Scientist: What surface of the target does the binder cover?

Colleague: A mostly helical face of a bacterial PIN domain-containing protein, where hydrophobic side chains lie among polar and charged ones. The structures here are modelled, so every effect on binding is a prediction.

Scientist: The target sequence is: MLLLDTCTLLWLVLDQDKLSARAKEAIQKNRASLFVSGISGFEVALLVKKGQLQLPISPNLWMQNCLRLHGLGEIPISIEVASQSVFLKEIHKDPADRFIIATAIANKLSILTPDKKIAEYSHVKVIW

The starting minibinder, our initial working design, is: MSDETIREMLKEAVKYGNLGISDEEIDAMTGEEALERIREIKDRYKDTNYMLYGLANAQLTALTSPDEIDREFARDAIDTISELYLPAQQ

In silico complex, binder last:
């Protein structure tokens, strides 16, 4: 079962050359068990607001359609995940990445990410 | 891949980008000419229209990569972008 971080989701749809061979293999092996966190909706919307990503439709609708078309499940941000993210070691300081890490821990997911700082968390498996 | 497949992919990119190249002009291209035009679209729109860049990049991968896994991912991306990239969007 795999949790994609936001950049991996964007690369899956828009820039597949950025995915490693190992990441592509893991996606193929786990097609029925791919997930994104609800926090990725916030991150995509923020990129659009800042002008760093141009989408033809609203970020919400775009994300929902990407999930449907790629068979990705959404994991909502629970109170448990949000509160637990505050107590993670101060290896990664970005709140969105901390929500992704806490989501993976709570749901026993491996994270598909190029982010080496995420790999430093001992309770998290990272594939890349 | 046949020249016709390459020309059809170029027509798709031109349609979604509203790039002003007619079907007749594309039908007159060789496969190599059409492939080069897709490469030009990818390079031109990388920073200004990420959806069109993504479509052209995936088309190139589907047409030219020796790796079947890469081609499979590229075809999935083409399908996603085509569904989401509607000319009538406001």
């Amino acid at each position: 079962m795999l949790l994609l971080d936001t950049c991996t989701l964007l690369w899956l749809v828009l820039d597949q050359d950025k995915l490693s061979a190992r990441a592509k293999e893991a996606i193929q092996k786990n097609r029925a068990s791919l997930f994104v966190s609800g926090i990725s909706g916030f991150e995509v919307a923020l990129l659009v607001k800042k002008g760093q990503l141009q989408l033809p439709i609203s970020p919400n609708l775009w994300m929902q359609n990407c999930l449907r078309l790629h068979g990705l499940g959404e994991i909502p941000i629970s109170i448990e995940v949000a509160s637990q993210s505050v107590f993670l070691k101060e290896i990664h300081k970005d709140p969105a990445d901390r929500f992704i890490i806490a989501t993976a821990i709570a749901n026993k997911l491996s994270i598909l990410t190029p982010d080496k700082k995420i790999a430093e968390y001992s309770h998290v498996k990272v594939i890349w | 891949m046949s020249d016709e497949t390459i020309r059809e992919m170029l027509k798709e990119a031109v349609k979604y980008g509203n790039l002003g190249i007619s079907d007749e002009e594309i039908d007159a291209m060789t496969g190599e000419e059409a492939l080069e035009r897709i490469r030009e679209i990818k390079d031109r729109y990388k920073d200004t229209n990420y959806m069109l860049y993504g479509l052209a990049n995936a088309q190139l991968t589907a047409l030219t990569s020796p790796d079947e896994i890469d081609r499979e991912f590229a075809r999935d991306a083409i399908d996603t972008i085509s569904e989401l990239y509607l000319p009538a969007q406001q």

Binder Leu84, in helix 5, rests against target Trp62, Asn65 and Leu69, while binder Gln89 has no lasting contact. True or false: Leu84→Arg with Gln89→Lys would boost affinity.

Colleague: False; predicted affinity falls sharply, and no reliable complex emerges. A charge probably suits that largely hydrophobic patch poorly, though the edits aren't separated.

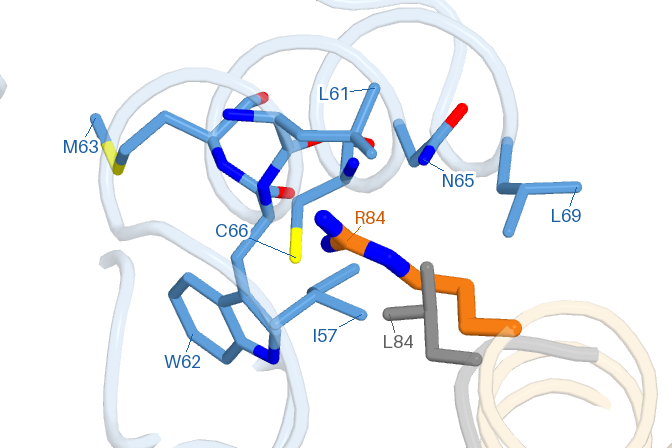
Leu84→Arg overlaid on the earlier pose near target Trp62, Asn65 and Leu69, with the old side chain gray, the new one orange and target residues blue. Each close-up shows one of several predicted models, with close polar atoms joined by dashes; the discussion ignores those that don't recur across predictions.

Scientist: Binder Asp47 sits in a loop without a steady partner, Tyr53 in helix 4 hydrogen-bonds to target Asp15, and binder Ile81 meets target Leu14. If I introduce Asp47→Phe, Tyr53→Leu and Ile81→Val, does binding go down?

Colleague: Yes, it is predicted to drop steeply. With no dependable pose, the loss can't be traced to any one edit.

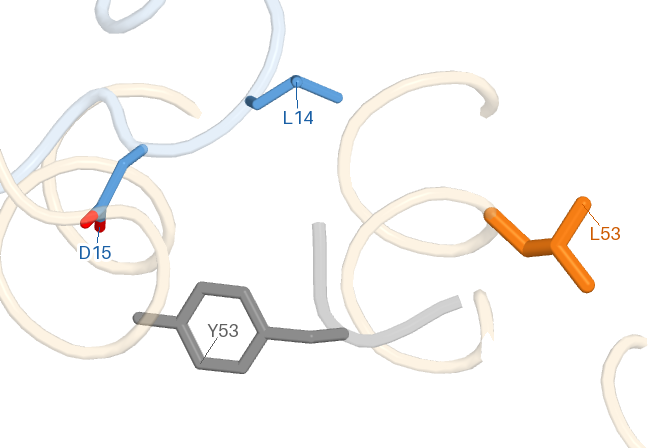
Tyr53→Leu overlaid on the earlier pose beside target Leu14 and Asp15.

Scientist: Binder Phe73 lies against target Leu12, Leu19, Lys24, Ile27 and Gln28, and binder Glu83 forms a salt bridge with target Arg68. Should Phe73→Pro, Glu83→Leu and Leu84→Glu together be avoided?

Colleague: Yes, predicted binding drops heavily, and the placement becomes uncertain. Proline may disrupt helix 5, and position 84 again puts a charge by target Trp62.

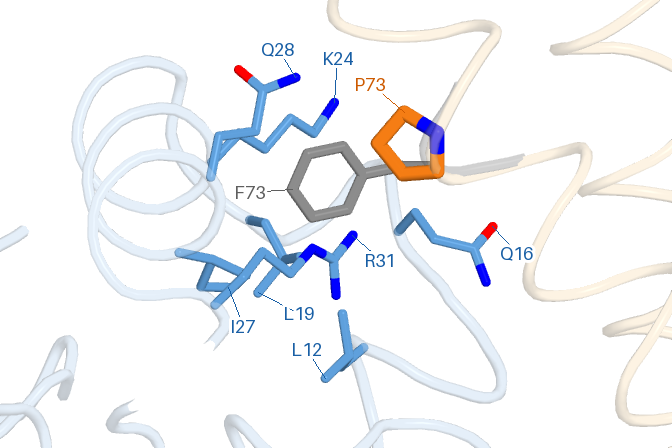
Phe73→Pro overlaid on the earlier pose near target Leu12, Lys24, Ile27 and Gln28.

Scientist: In helix 4, binder Tyr50 contacts target Leu14 and Leu53, and binder Asn57 grazes target Asp15 and Asp17. Are Tyr50→His and Asn57→Gln likely to hurt?

Colleague: No, they should help greatly, making this the working design. His50 keeps target Leu53 and hydrogen-bonds to target Gln54, backbone included. Gln57 hydrogen-bonds to target Asp15 and the backbone of Gln16 and Asp17. Histidine's ring nitrogens and glutamine's longer reach plausibly suit these polar groups, but the credit is shared.

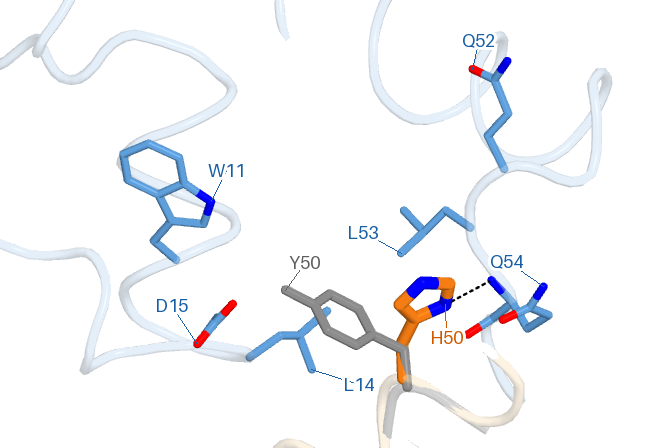
Tyr50→His beside target Leu14, Leu53 and Gln54.

Scientist: Binder Glu83 now just leans on target Leu69. In the model, does Glu83→Leu alone tighten or loosen the complex?

Colleague: It loosens the modelled complex. Leu83 still meets target Leu69, but binder Tyr85 loses target Pro56. With target Arg68 nearby, an acid may fit better.

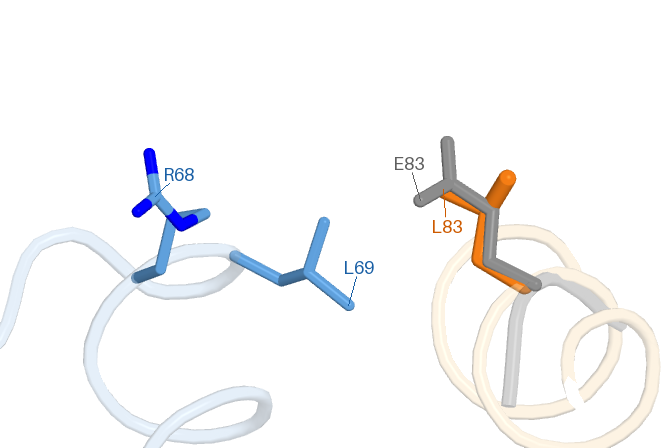
Glu83→Leu beside target Arg68 and Leu69.

Scientist: Binder Tyr53 touches target Asp15, binder Ile81 brushes target Val13, and binder Leu84 contacts target Trp62 and Asn65. Would a design with Tyr53→His, Ile81→Val and Leu84→Ile bind less well?

Colleague: Yes, less well by prediction. His53 only skims target Leu14 and Asp15, Val81 loses touch, and Ile84 adds target Ile57. Valine and isoleucine branch close to the backbone, which may suit helix 5 poorly.

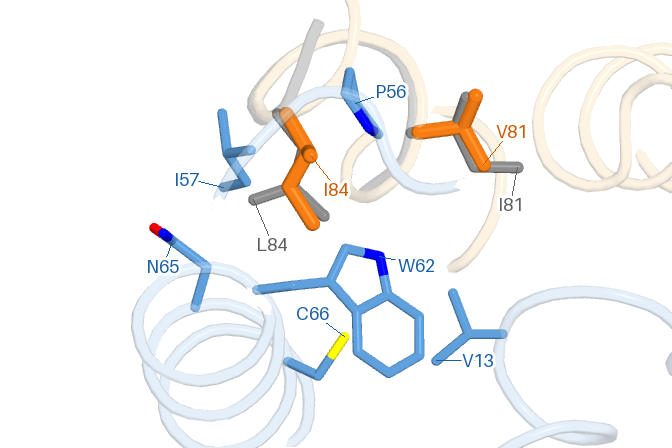
Leu84→Ile and Ile81→Val near target Val13, Ile57, Trp62 and Asn65.

Scientist: Binder Met51, in helix 4, nestles against target Pro56 and Trp62. True or false: Met51→Arg would raise affinity.

Colleague: False; computed affinity plunges, with no credible pose. That hydrophobic site probably cannot compensate a charge.

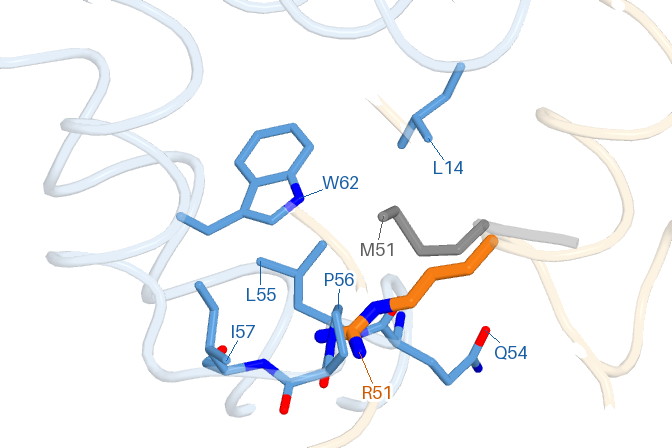
Met51→Arg overlaid on the earlier pose near target Leu14, Pro56 and Trp62.

Scientist: Binder Phe73 covers target Leu12, Lys24, Ile27 and Gln28, and its backbone hydrogen-bonds to target Gln16. If I introduce Phe73→Leu, does binding go down?

Colleague: No, predicted binding goes up, and this becomes the working design. Leu73 keeps only target Gln16 and Lys24, but binder His50 settles against target Gln54, binder Ile69 reaches target Glu25, and binder Glu83 regains target Arg68. A smaller hydrophobic side chain may let the helices seat better.

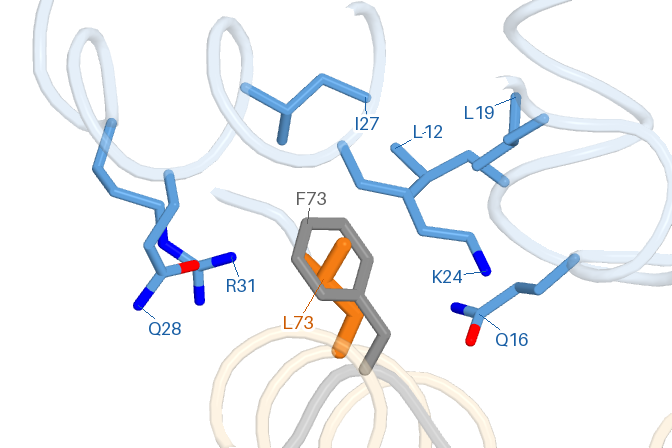
Phe73→Leu among target Leu12, Gln16, Lys24, Ile27 and Gln28.

Scientist: Binder Gln57 hydrogen-bonds along target Asp15, Gln16 and Asp17. Should Gln57→Phe be avoided?

Colleague: Yes, predicted binding collapses, leaving no trustworthy pose. Phenylalanine's ring cannot donate those hydrogen bonds, which likely matters on this acidic stretch.

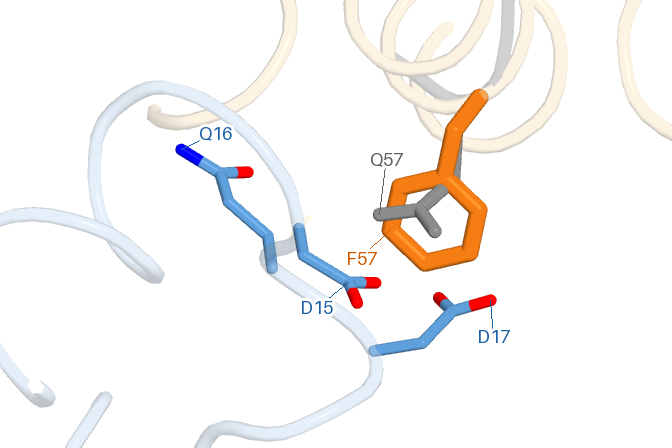
Gln57→Phe overlaid on the earlier pose beside target Asp15, Gln16 and Asp17.

Scientist: Binder Tyr53 hydrogen-bonds to target Asp15, and binder Leu73 holds target Gln16 and Lys24. Are Tyr53→Lys and Leu73→Pro likely to hurt?

Colleague: Yes, they likely hurt badly, and the model finds no convincing arrangement. Proline, lacking the backbone NH a helix uses, is again a suspect, though it isn't isolated.

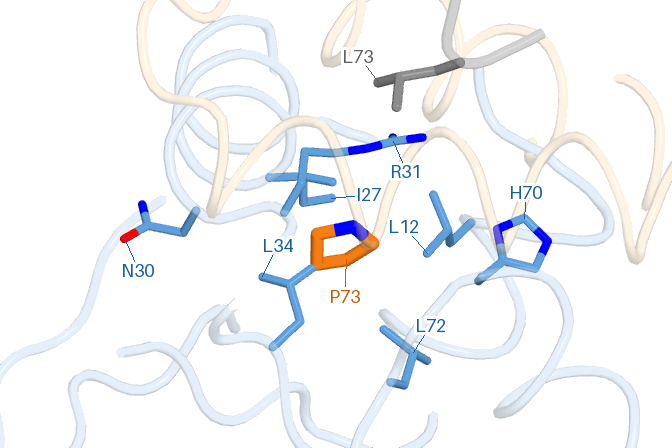
Leu73→Pro overlaid on the earlier pose near target Leu12, Ile27 and Arg31.

Scientist: Binder Ile81 lightly brushes target Val13 and Leu14. Does Ile81→Leu tighten or loosen the modelled complex?

Colleague: Neither; it is about unchanged, so the working design keeps isoleucine. Leu81 sits against target Val13, while binder His50 loses some contact with target Gln54, perhaps an even trade.

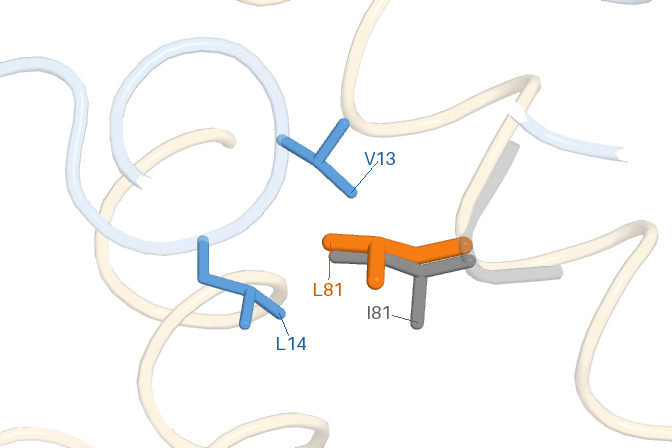
Ile81→Leu beside target Val13 and Leu14.

Scientist: Binder Leu73 rests on target Lys24, and binder Ala77 just reaches target Leu12, Val13, Gln16 and His70. Would a design with Leu73→Asp and Ala77→Phe bind less well?

Colleague: Yes, far less well by prediction, with no settled pose. Aspartate gives up hydrophobic contact, and phenylalanine may overfill the space at 77; either could be responsible.

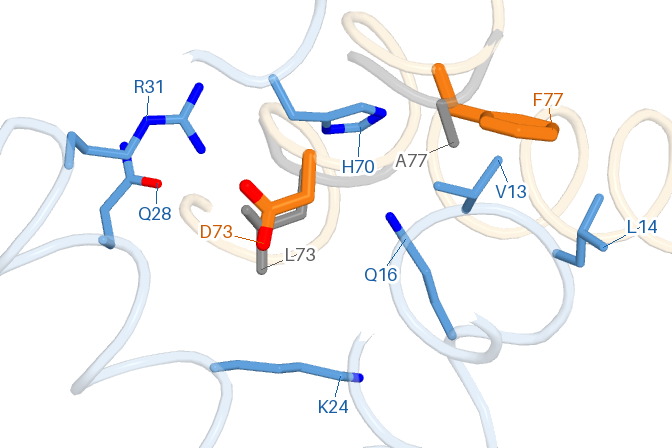
Leu73→Asp and Ala77→Phe overlaid on the earlier pose near target Val13, Gln16, Lys24 and His70.

Scientist: Binder Met51 still meets target Pro56 and Trp62, and binder Gln57 bonds to target Asp15 through Asp17. True or false: Met51→Phe with Gln57→Lys would boost affinity.

Colleague: False; predicted affinity goes far down. Phe51 shifts to target Leu14, Leu53, Gln54 and Leu55, while binder His50 loses target Leu53 and the Gln54 backbone. Lys57 forms salt bridges with both target aspartates but drops the backbone hydrogen bonds. Matching charges apparently doesn't make up for those losses.

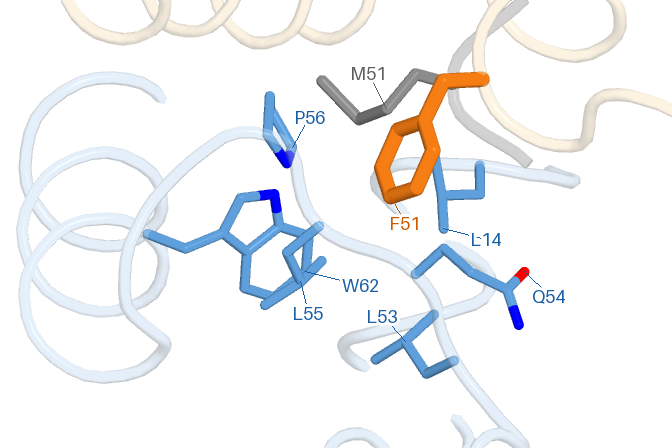
Met51→Phe among target Leu14, Leu53, Leu55, Pro56 and Trp62.

Scientist: Binder Ile6 in helix 1 and Pro87 in helix 5 have no steady partners, while Tyr53 hydrogen-bonds to target Asp15. If I introduce Ile6→Val, Tyr53→His and Pro87→Ile, does binding go down?

Colleague: No, it is predicted to rise, and all three enter the working design. Val6 makes no contact and His53 very little, but Ile87 meets target Asn65 as binder Leu84 leaves it. Binder Ala88 gains target Pro56 and binder Met51 gains target Leu14, though the Arg68 salt bridge goes. Removing proline may steady the helix's end, but no edit is isolated.

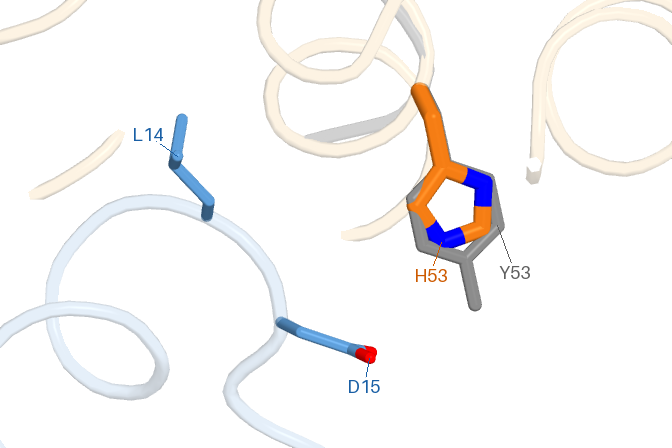
Tyr53→His beside target Leu14 and Asp15.

Scientist: Binder Gly54, in helix 4, only grazes target Leu14. Should Gly54→Trp be avoided?

Colleague: Yes, computed binding drops sharply. Trp54 reaches target Leu14, Asp15 and Leu53, but binder Gln57 loses its hydrogen bonds to the target backbone. The bulky ring probably wedges that region apart.

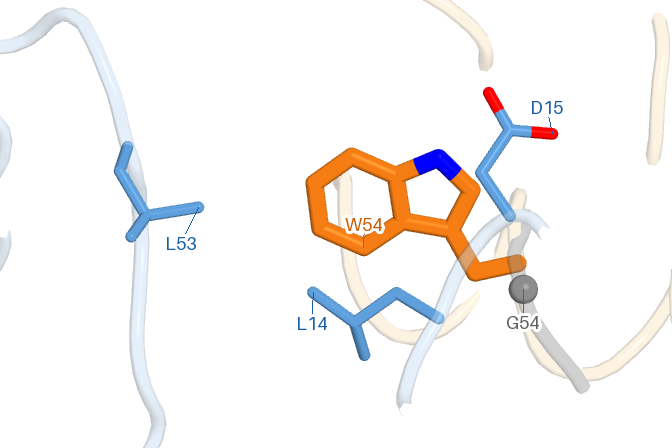
Gly54→Trp beside target Leu14, Asp15 and Leu53.

Scientist: Binder Met51 touches target Leu14, Pro56 and Trp62, binder Asp76 forms a salt bridge with target Arg31, and binder Leu84 contacts target Trp62. Are Met51→Val, Asp76→Met and Leu84→Phe likely to hurt?

Colleague: Yes, they are expected to hurt greatly. Val51 trades target Trp62 for Leu55, Met76 abandons the salt bridge for target His70, and Phe84 spreads across target Val13, Ile57, Trp62, Asn65 and Cys66. Binder His50 again loses target Leu53 and the Gln54 backbone, so the added contact may come at the cost of fit.

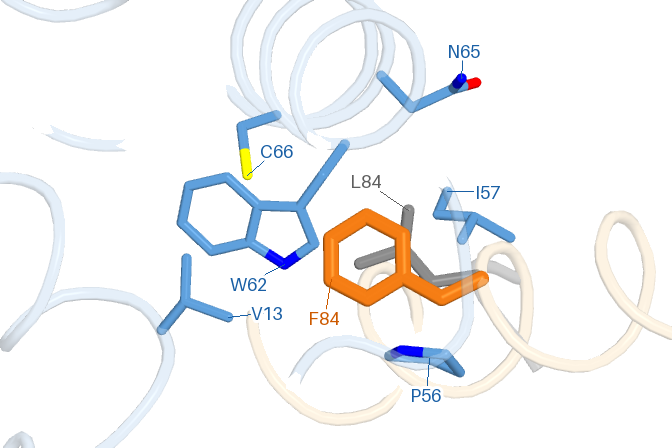
Leu84→Phe among target Val13, Ile57, Trp62, Asn65 and Cys66.

Scientist: Binder Asn49, in the loop before helix 4, makes glancing contact with target Gln54. Does Asn49→Thr tighten or loosen the modelled complex?

Colleague: It loosens the modelled complex so much that no reliable pose remains. The contacts don't explain this; asparagine may help shape the loop.

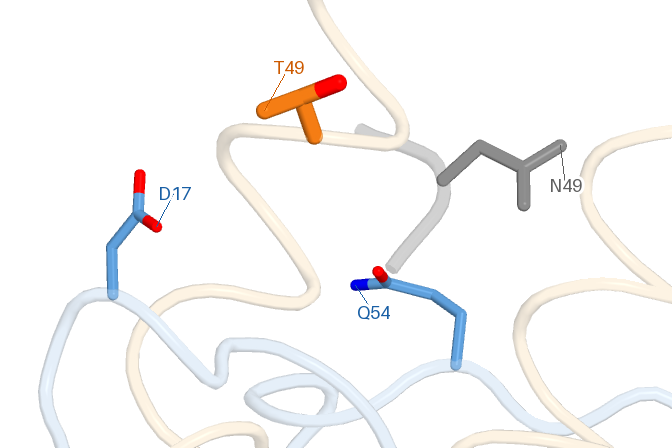
Asn49→Thr overlaid on the earlier pose near target Asp17 and Gln54.

Scientist: Binder His50 holds target Leu53 and Gln54, binder Asp76 pairs with target Arg31, and binder Glu83 touches target Leu69. Would a design with His50→Asn, Asp76→Ser and Glu83→Ala bind less well?

Colleague: Yes, much less well by prediction, and its placement is uncertain. Losing the ring and both acids plausibly weakens several anchors at once.

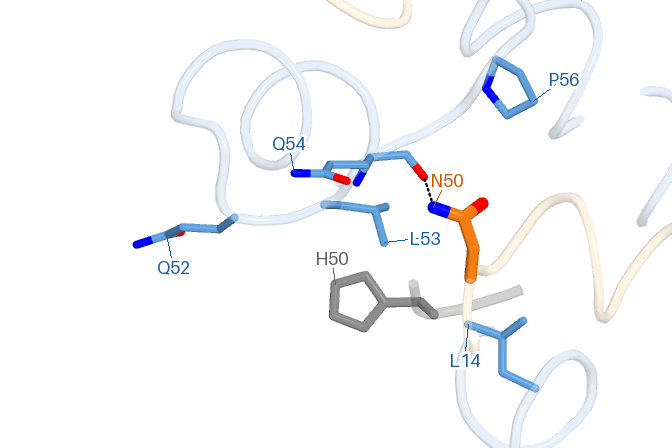
His50→Asn near target Gln52, Leu53 and Gln54.

Scientist: Binder His50 has those same partners, binder Glu72 hydrogen-bonds to target Gln28, and binder Ala77 sits close to target Val13 and His70. True or false: His50→Thr, Glu72→Ser and Ala77→Ile would boost affinity.

Colleague: False; predicted affinity falls steeply, with no dependable pose. Threonine and serine may be too short for their partners, and isoleucine too large.

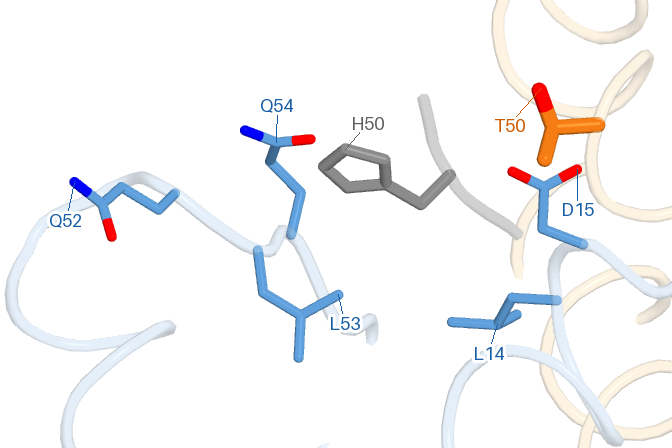
His50→Thr overlaid on the earlier pose near target Leu14, Leu53 and Gln54.

Scientist: Which design is best overall?

Colleague: The one carrying Ile6→Val, Tyr50→His, Tyr53→His, Asn57→Gln, Phe73→Leu and Pro87→Ile, predicted to bind far better than the start, with a confidently modelled interface: MSDETVREMLKEAVKYGNLGISDEEIDAMTGEEALERIREIKDRYKDTNHMLHGLAQAQLTALTSPDEIDRELARDAIDTISELYLIAQQ

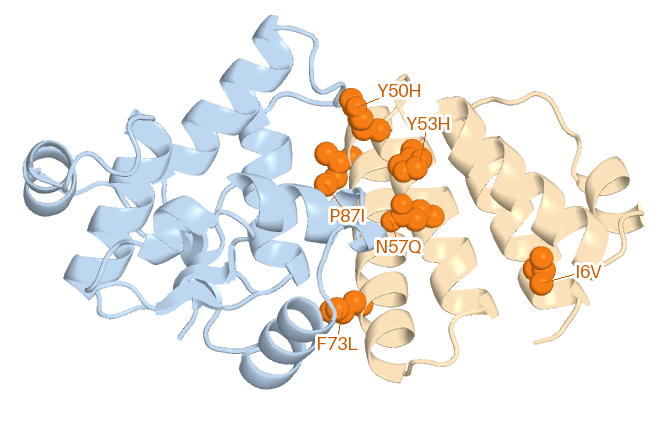
The whole final complex, with the target pale blue, the binder pale orange and side chains that differ from the start as orange spheres.

Scientist: So what does this target want from a binder?

Colleague: On binder helix 4, the predictions favor histidine at 50 for target Leu53 and Gln54, flexible, hydrophobic methionine at 51 for target Leu14, Pro56 and Trp62, and glutamine at 57 to hydrogen-bond along target Asp15 to Asp17.

On helix 5, they favor leucine at 73 by target Lys24 and at 84 by target Trp62. The best design also keeps binder Asp70 and Asp76 paired with target Lys24 and Arg31, Glu72 and Thr80 hydrogen-bonded to target Gln28 and His70, and Glu83 against target Leu69.

They argue against bulk at binder position 54, arginine at 51, phenylalanine at 57, leucine at 83 and threonine at 49. Proline at 73, charge at 84 and larger residues at 77 also look unfavorable, though they appear only in combinations. Extra contact tends not to pay when it displaces the hydrogen bonds of binder His50 or Gln57.